# Side-chain swaps in a minibinder against an ArnR1-like winged helix-turn-helix domain

The target was an ArnR1-like winged helix-turn-helix domain-containing protein, of which the sequence used may represent a single domain. Its binding site comprised a largely nonpolar patch of helix and loop residues, bordered by polar and charged side chains. All structures and binding effects described here came from computation, and none was measured.

Target sequence: MRLTEEELKFLEILSDGKKKTYVHIVKGFGLPLTPMAPTLTNRIAKRLIKLGLVKKAGILRDGFVITKKGLQVLRDREF

Starting binder, 82 residues: MKIIRKGDTITEIEKNPETGVLVIIRQNPSQPYLDIRVYVEDESGNRTLIFEDRQDKKFFDDEDIRGVISLLLDLAELYVNQ

In the starting model, the binder's helix lay across target Tyr22, Val23, Leu33 and Pro38 and formed salt bridges with target Lys56 and Arg61. Binder strand residues Ile36 and Phe51 rested against target Pro35, and loop residues Phe59 and Phe60 against target Met36. A script chose the swaps, all in the binder. Each design was built on, and compared with, the running best, initially the starting binder.

1. Asp53Glu and Glu77Thr. Asp53, on a strand, had grazed target Pro35, and Glu77, on the helix, had formed a salt bridge with target Arg61. The design was predicted to be a large regression from the running best and was set aside. It could not be placed reliably on the target. Threonine is uncharged and favors helices less than glutamate, which may have mattered, although its effect could not be separated from that of lengthening residue 53.

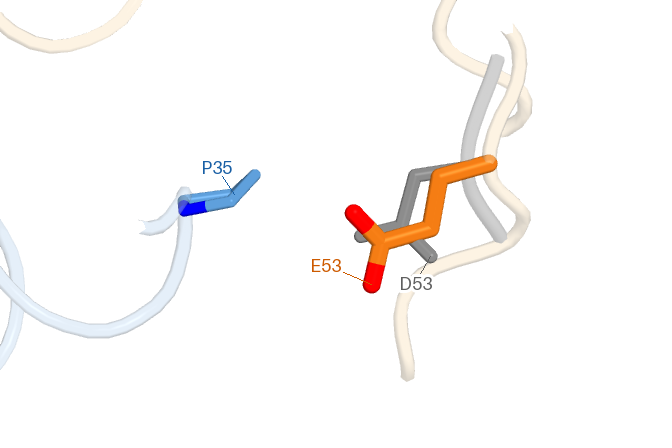
Asp53Glu near target Pro35, with the variant laid onto the earlier design's pose; in the close-ups, old side chains are gray, new ones orange and target residues blue. Throughout, dashed lines are the polar contacts of just the one model drawn; the text goes by what most predictions agree on, which may be fewer bonds.

2. Glu63Gln and Leu75Val. On the helix, Glu63 had paired with target Lys56, shared a backbone hydrogen bond with target Asn42 and sat near the like charge of target Asp62; Leu75 had contacted target Val23 and Leu33. Predicted binding was essentially flat, and the running best stood. Gln63 hydrogen-bonded to Lys56, Val75 retained Leu33, and binder Asp74 gained contact with Val23. Removing the charge at 63 may have traded an attraction for relief from a repulsion.

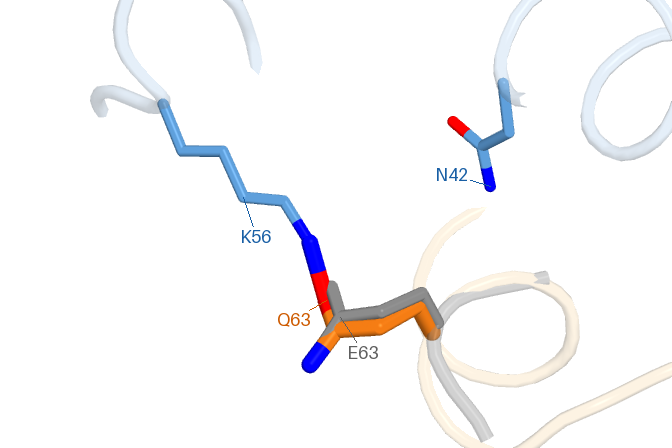
Glu63Gln with target Asn42 and Lys56.

3. Gly67Ser and Ser70Gly. Both lay on the helix, where Gly67 had brushed target Tyr22 and Pro38 and Ser70 had hydrogen-bonded to the backbone of target Asp62. The computed outcome was a large loss of binding, and the swaps were dropped. No dependable binding geometry emerged. A side chain at 67 may have crowded a close approach, while glycine at 70 removed a hydroxyl and could have loosened the helix.

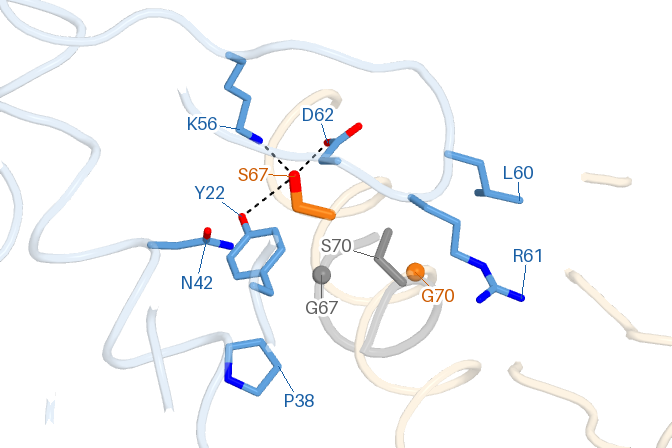
Gly67Ser and Ser70Gly with target Tyr22, Pro38, Asn42, Lys56, Leu60, Arg61 and Asp62.

4. Asp61Pro and Leu75Val. Binder Asp61, in the loop before the helix, had made no lasting contact with the target; Leu75 had touched target Val23 and Leu33. With these swaps, predicted affinity fell steeply, and neither was kept. The position of the binder was uncertain. Because Val75 had been tolerated in design 2, proline was the likelier cause, perhaps by constraining the loop that carried binder Phe59 and Phe60.

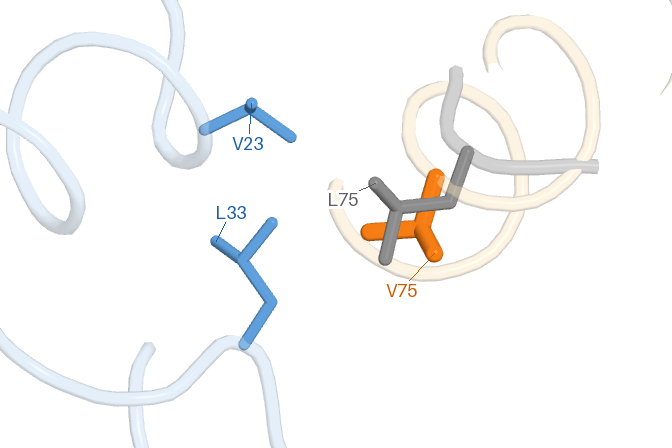
Leu75Val with target Val23 and Leu33.

5. Pro29Glu and Leu71Phe. Pro29 lay in a loop without steady target contact, whereas Leu71, on the helix, had nestled among target Tyr22, Val23, Leu33 and Pro38. The design was a predicted improvement and became the running best, carrying both swaps forward. Phe71 kept those partners and also reached target Val26, while Glu29 remained unengaged. Binder Asp53, Phe60 and Ser70 gained contact with target Pro35, Thr39 and Asp62, respectively, although binder Phe59 and Glu63 lost backbone hydrogen bonds. The larger ring plausibly filled the nonpolar patch better, but it was not tested apart from Glu29.

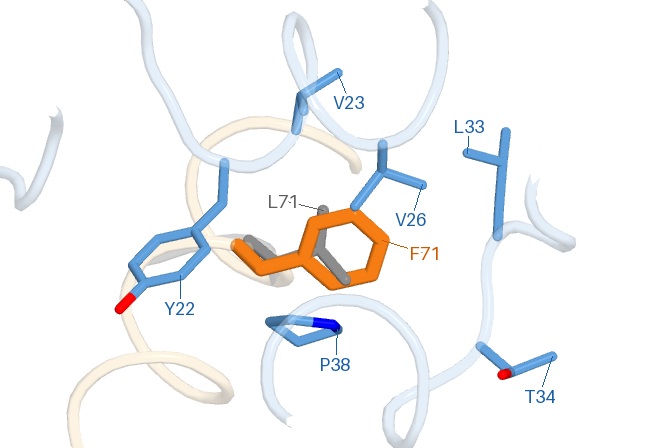
Leu71Phe with target Tyr22, Val23, Val26, Leu33, Thr34 and Pro38.

6. Asp74Glu and Glu77Met. Both original helix residues had formed salt bridges with target Arg61. Modelled binding went down, and the running best was retained. Glu74 hydrogen-bonded to target Thr21 and lay against Val23, while Met77 found no steady partner. Binder Ser70 lost its hydrogen bond, and binder Leu73 its contact with Arg61. Leaving that arginine without an acidic partner probably outweighed the new contacts.

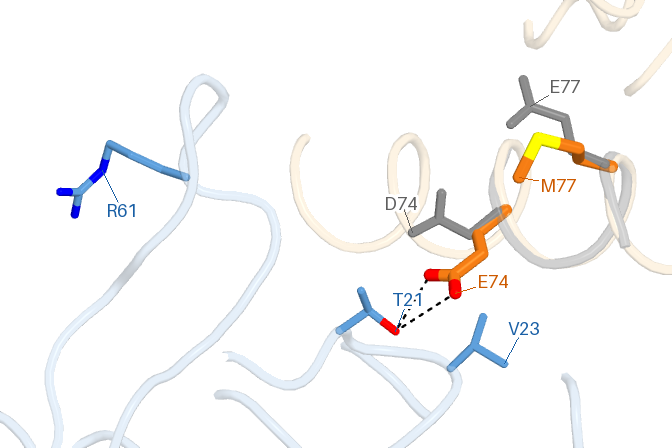
Asp74Glu and Glu77Met with target Thr21, Val23 and Arg61.

7. Arg54Glu and Glu77Met. Arg54, on a strand, had no persistent target contact, and Glu77 had paired with target Arg61. The predicted outcome was a large loss of binding, so neither swap was retained. Neither new side chain engaged the target, and binder Asp53 and Leu73 lost touch with target Pro35 and Arg61, respectively. The missing salt bridge was again a plausible cost. The contacts did not explain why the decline exceeded that of design 6; charge reversal at 54 may have disturbed the binder itself.

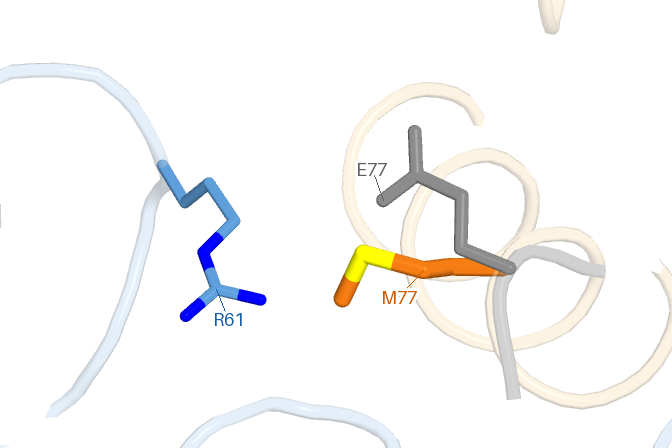
Glu77Met with target Arg61.

8. Asp74Glu and Leu78Ile. On the helix, Asp74 had paired with target Arg61, and Leu78 had lightly touched target Val23 and Lys27. With these swaps, predicted affinity climbed, and both entered the new running best. Glu74 hydrogen-bonded to target Thr21 and lay against Val23 and Arg61, Ile78 only grazed Val23, and binder Leu73 lost contact with Arg61. Unlike design 6, this one kept Glu77, suggesting that the longer reach at 74 was useful provided Arg61 still had a salt bridge. A contribution from Ile78 could not be excluded.

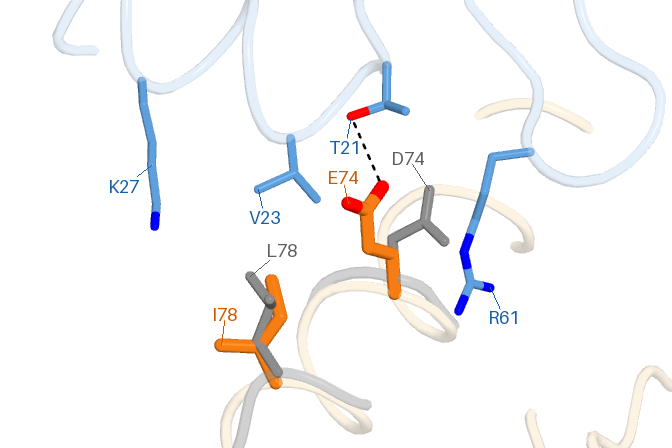
Asp74Glu and Leu78Ile with target Thr21, Val23, Lys27 and Arg61.

9. Phe60Tyr and Phe71Ile. Loop residue Phe60 had rested against target Met36 and Thr39, and Phe71 had spanned the nonpolar patch. The design was a large predicted regression and was discarded. Tyr60 kept the same partners, but Ile71 lost target Val26 and Leu33 and picked up Pro35. Binder Phe59 and Asp64 lost their polar links to target Arg43, while binder Glu14 and Asn16 met target Leu60. The smaller, branched isoleucine may have let the binder shift, though the tyrosine could also have contributed.

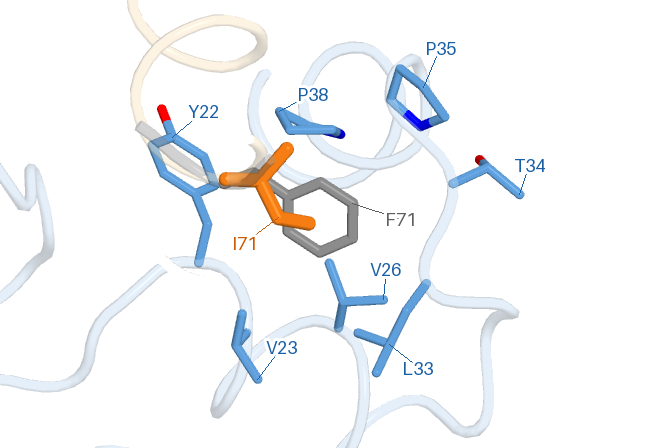
Phe71Ile with target Tyr22, Val23, Val26, Leu33, Thr34, Pro35 and Pro38.

10. Phe60Tyr and Leu75Glu. Phe60 had contacted target Met36 and Thr39, and Leu75 target Val23 and Leu33. Predicted binding was far down against the running best, which stood. Tyr60 again preserved its contacts, Glu75 kept only Leu33, and binder Asp53 left target Pro35. Valine had also lost Val23 in design 2 without evident penalty, so a charge against nonpolar surface was a likelier cost than the missing contact. Tyr60, present in both this decline and the preceding one, also remained suspect.

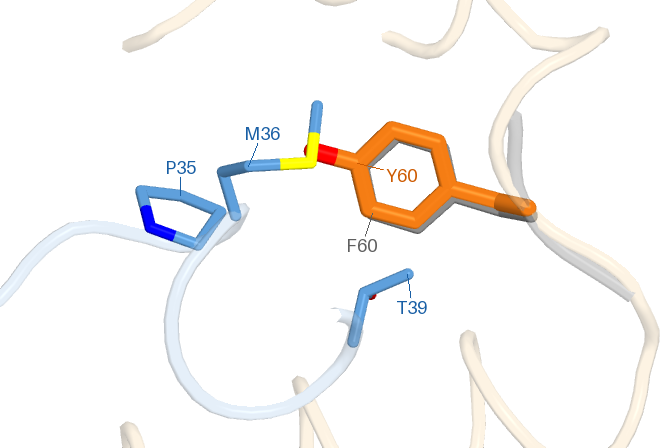
Phe60Tyr with target Pro35, Met36 and Thr39.

11. Leu73Arg and Glu77Trp. Helix residue Leu73 no longer had steady target contact, while Glu77 still paired with target Arg61. The computed outcome was a large loss of binding, and the design was not pursued. No trustworthy pose was obtained. Together the swaps removed an acid and added a positive charge near Arg61, probably turning attraction into repulsion.

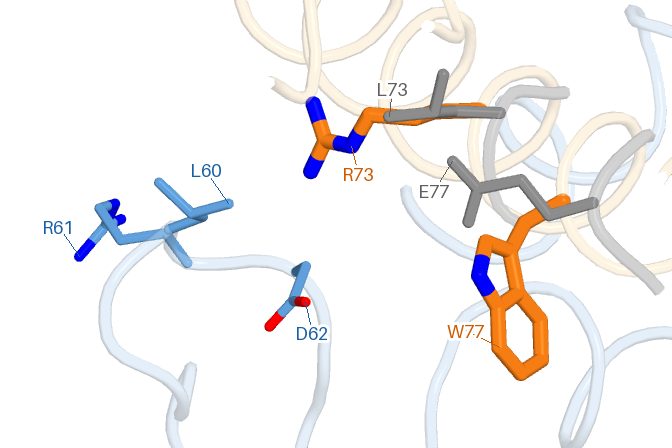
Leu73Arg and Glu77Trp with target Leu60, Arg61 and Asp62.

12. Asp64Ile and Phe71Ile. Asp64, early in the helix, had touched target Thr39, hydrogen-bonded to Asn42 and formed a salt bridge with Arg43; Phe71 had covered the nonpolar patch. With these swaps, expected affinity dropped sharply, and both were rejected. The complex could not be modelled with confidence. Isoleucine could supply neither the polar bonds of aspartate nor the breadth of phenylalanine, so two anchors were probably weakened together.

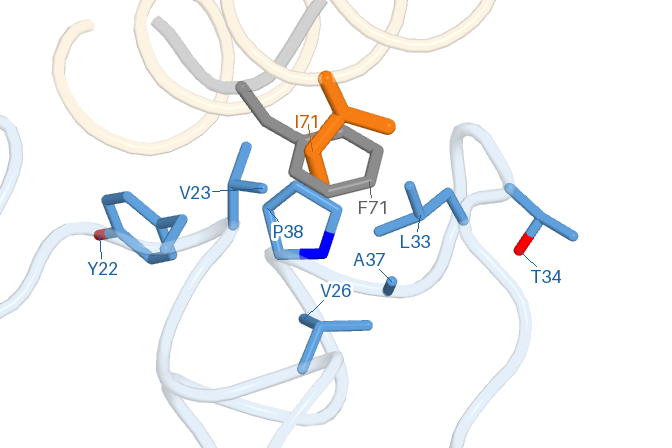
Phe71Ile with target Tyr22, Val23, Val26, Leu33, Thr34, Ala37 and Pro38.

13. Asp53Ser and Glu63Asp. Asp53 had lain against target Pro35, and Glu63 had paired with target Lys56. The prediction showed no real change from the running best, which was kept. Asp63 preserved the salt bridge. Ser53 only skimmed Pro35, but binder Gln55 gained contact with it, possibly compensating. Both positions appeared to tolerate a shorter polar side chain.

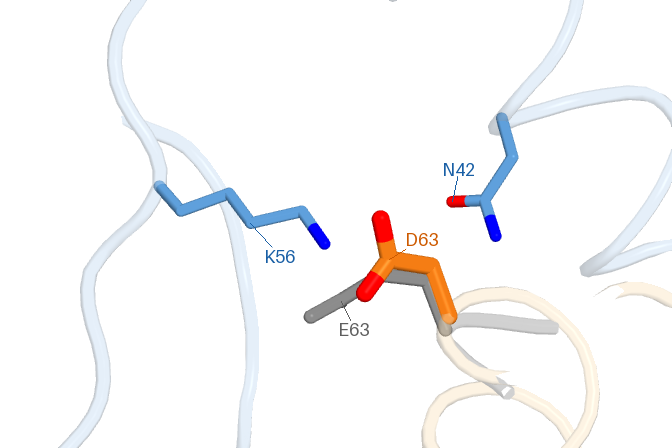
Glu63Asp with target Asn42 and Lys56.

14. Asn16Trp and Asp64Gly. Asn16, on a strand, had no regular target partner, whereas Asp64 had engaged target Thr39, Asn42 and Arg43. Modelled binding was far down, and the swaps were not adopted. The binder had no well-defined placement. As in design 12, the carboxylate at 64 was gone, consistent with an anchoring role, although the bulky tryptophan may have done separate harm.

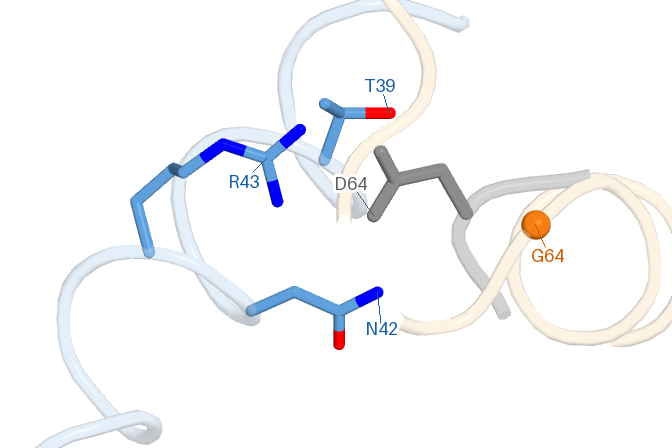
Asp64Gly with target Thr39, Asn42 and Arg43, with the variant laid onto the earlier design's pose.

15. Leu72Lys and Glu77Leu. On the helix, Leu72 had made glancing contact with target Pro35, and Glu77 a salt bridge with target Arg61. The predicted outcome was a large loss of binding, leaving the running best in place. Leu77 touched Arg61 but could not pair with its charge, and Lys72 had no steady target contact. Binder Ile36, Phe51 and Asp53 all lost Pro35, while new contacts formed with target Leu60 and Tyr22. Lysine may have disrupted the nonpolar surface around Pro35, compounding the loss of the salt bridge.

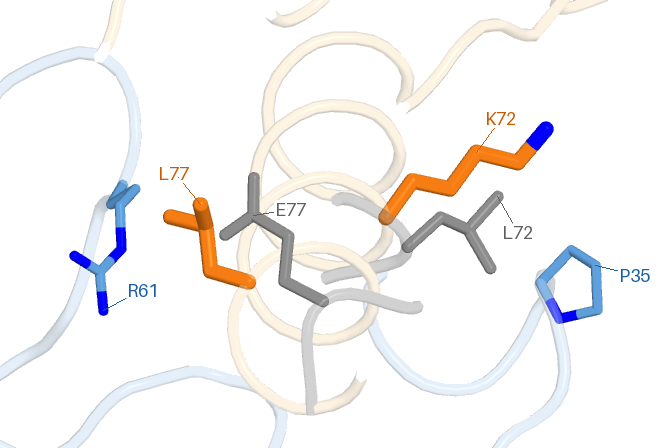
Glu77Leu and Leu72Lys with target Pro35 and Arg61.

16. Asp61Tyr and Gly67Met. Binder Asp61 had grazed target Arg43, and Gly67 target Tyr22 and Pro38. With these swaps, predicted affinity fell markedly, and neither was kept. Tyr61 only brushed target Arg43 and Lys46. Met67 pressed against target Tyr22, Pro38, Thr39 and Asn42, but binder Glu63 lost its salt bridge to Lys56 and binder Asp64 its hydrogen bond to Asn42. Methionine may have wedged the helix away from these partners, in keeping with the crowding proposed for design 3, although neither design isolated position 67.

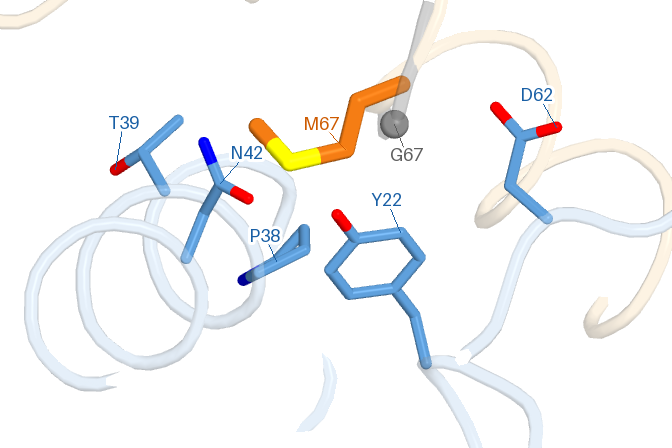
Gly67Met with target Tyr22, Pro38, Thr39, Asn42 and Asp62.

The best design overall was design 8, carrying Pro29Glu, Leu71Phe, Asp74Glu and Leu78Ile. It was predicted to bind far better than the starting binder, and its interface was modelled with confidence.

Final binder: MKIIRKGDTITEIEKNPETGVLVIIRQNESQPYLDIRVYVEDESGNRTLIFEDRQDKKFFDDEDIRGVISFLLELAEIYVNQ

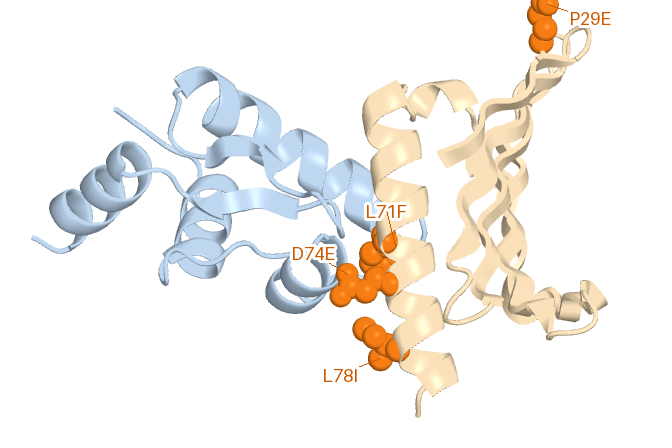
The whole final complex, with the target in pale blue, the binder in pale orange and side chains differing from the start as orange spheres.

Since swaps were always made in pairs, preferences at single positions remained inferences. At the center of the interface, the predictions favored phenylalanine at binder position 71, covering target Tyr22, Val23, Val26, Leu33 and Pro38, with a nonpolar neighbor at 75. The favored design also held binder Ile36 and Phe51 against target Pro35, and Phe59 and Phe60 against target Met36.

Around this core, the predictions favored matched polar partners: binder Asp64 for target Asn42 and Arg43, Ser70 for the backbone of target Asp62, Glu74 for target Thr21, and Glu77 for target Arg61. Position 63 accepted glutamate, aspartate or glutamine opposite target Lys56. Every design that gave up the acid at 64 or 77, added a side chain at 67, or replaced Asp61 was predicted to bind worse. The same held for those with tyrosine at 60, isoleucine at 71, a positive charge at 72 or 73, or a negative charge at 75, so the predictions favored avoiding these changes.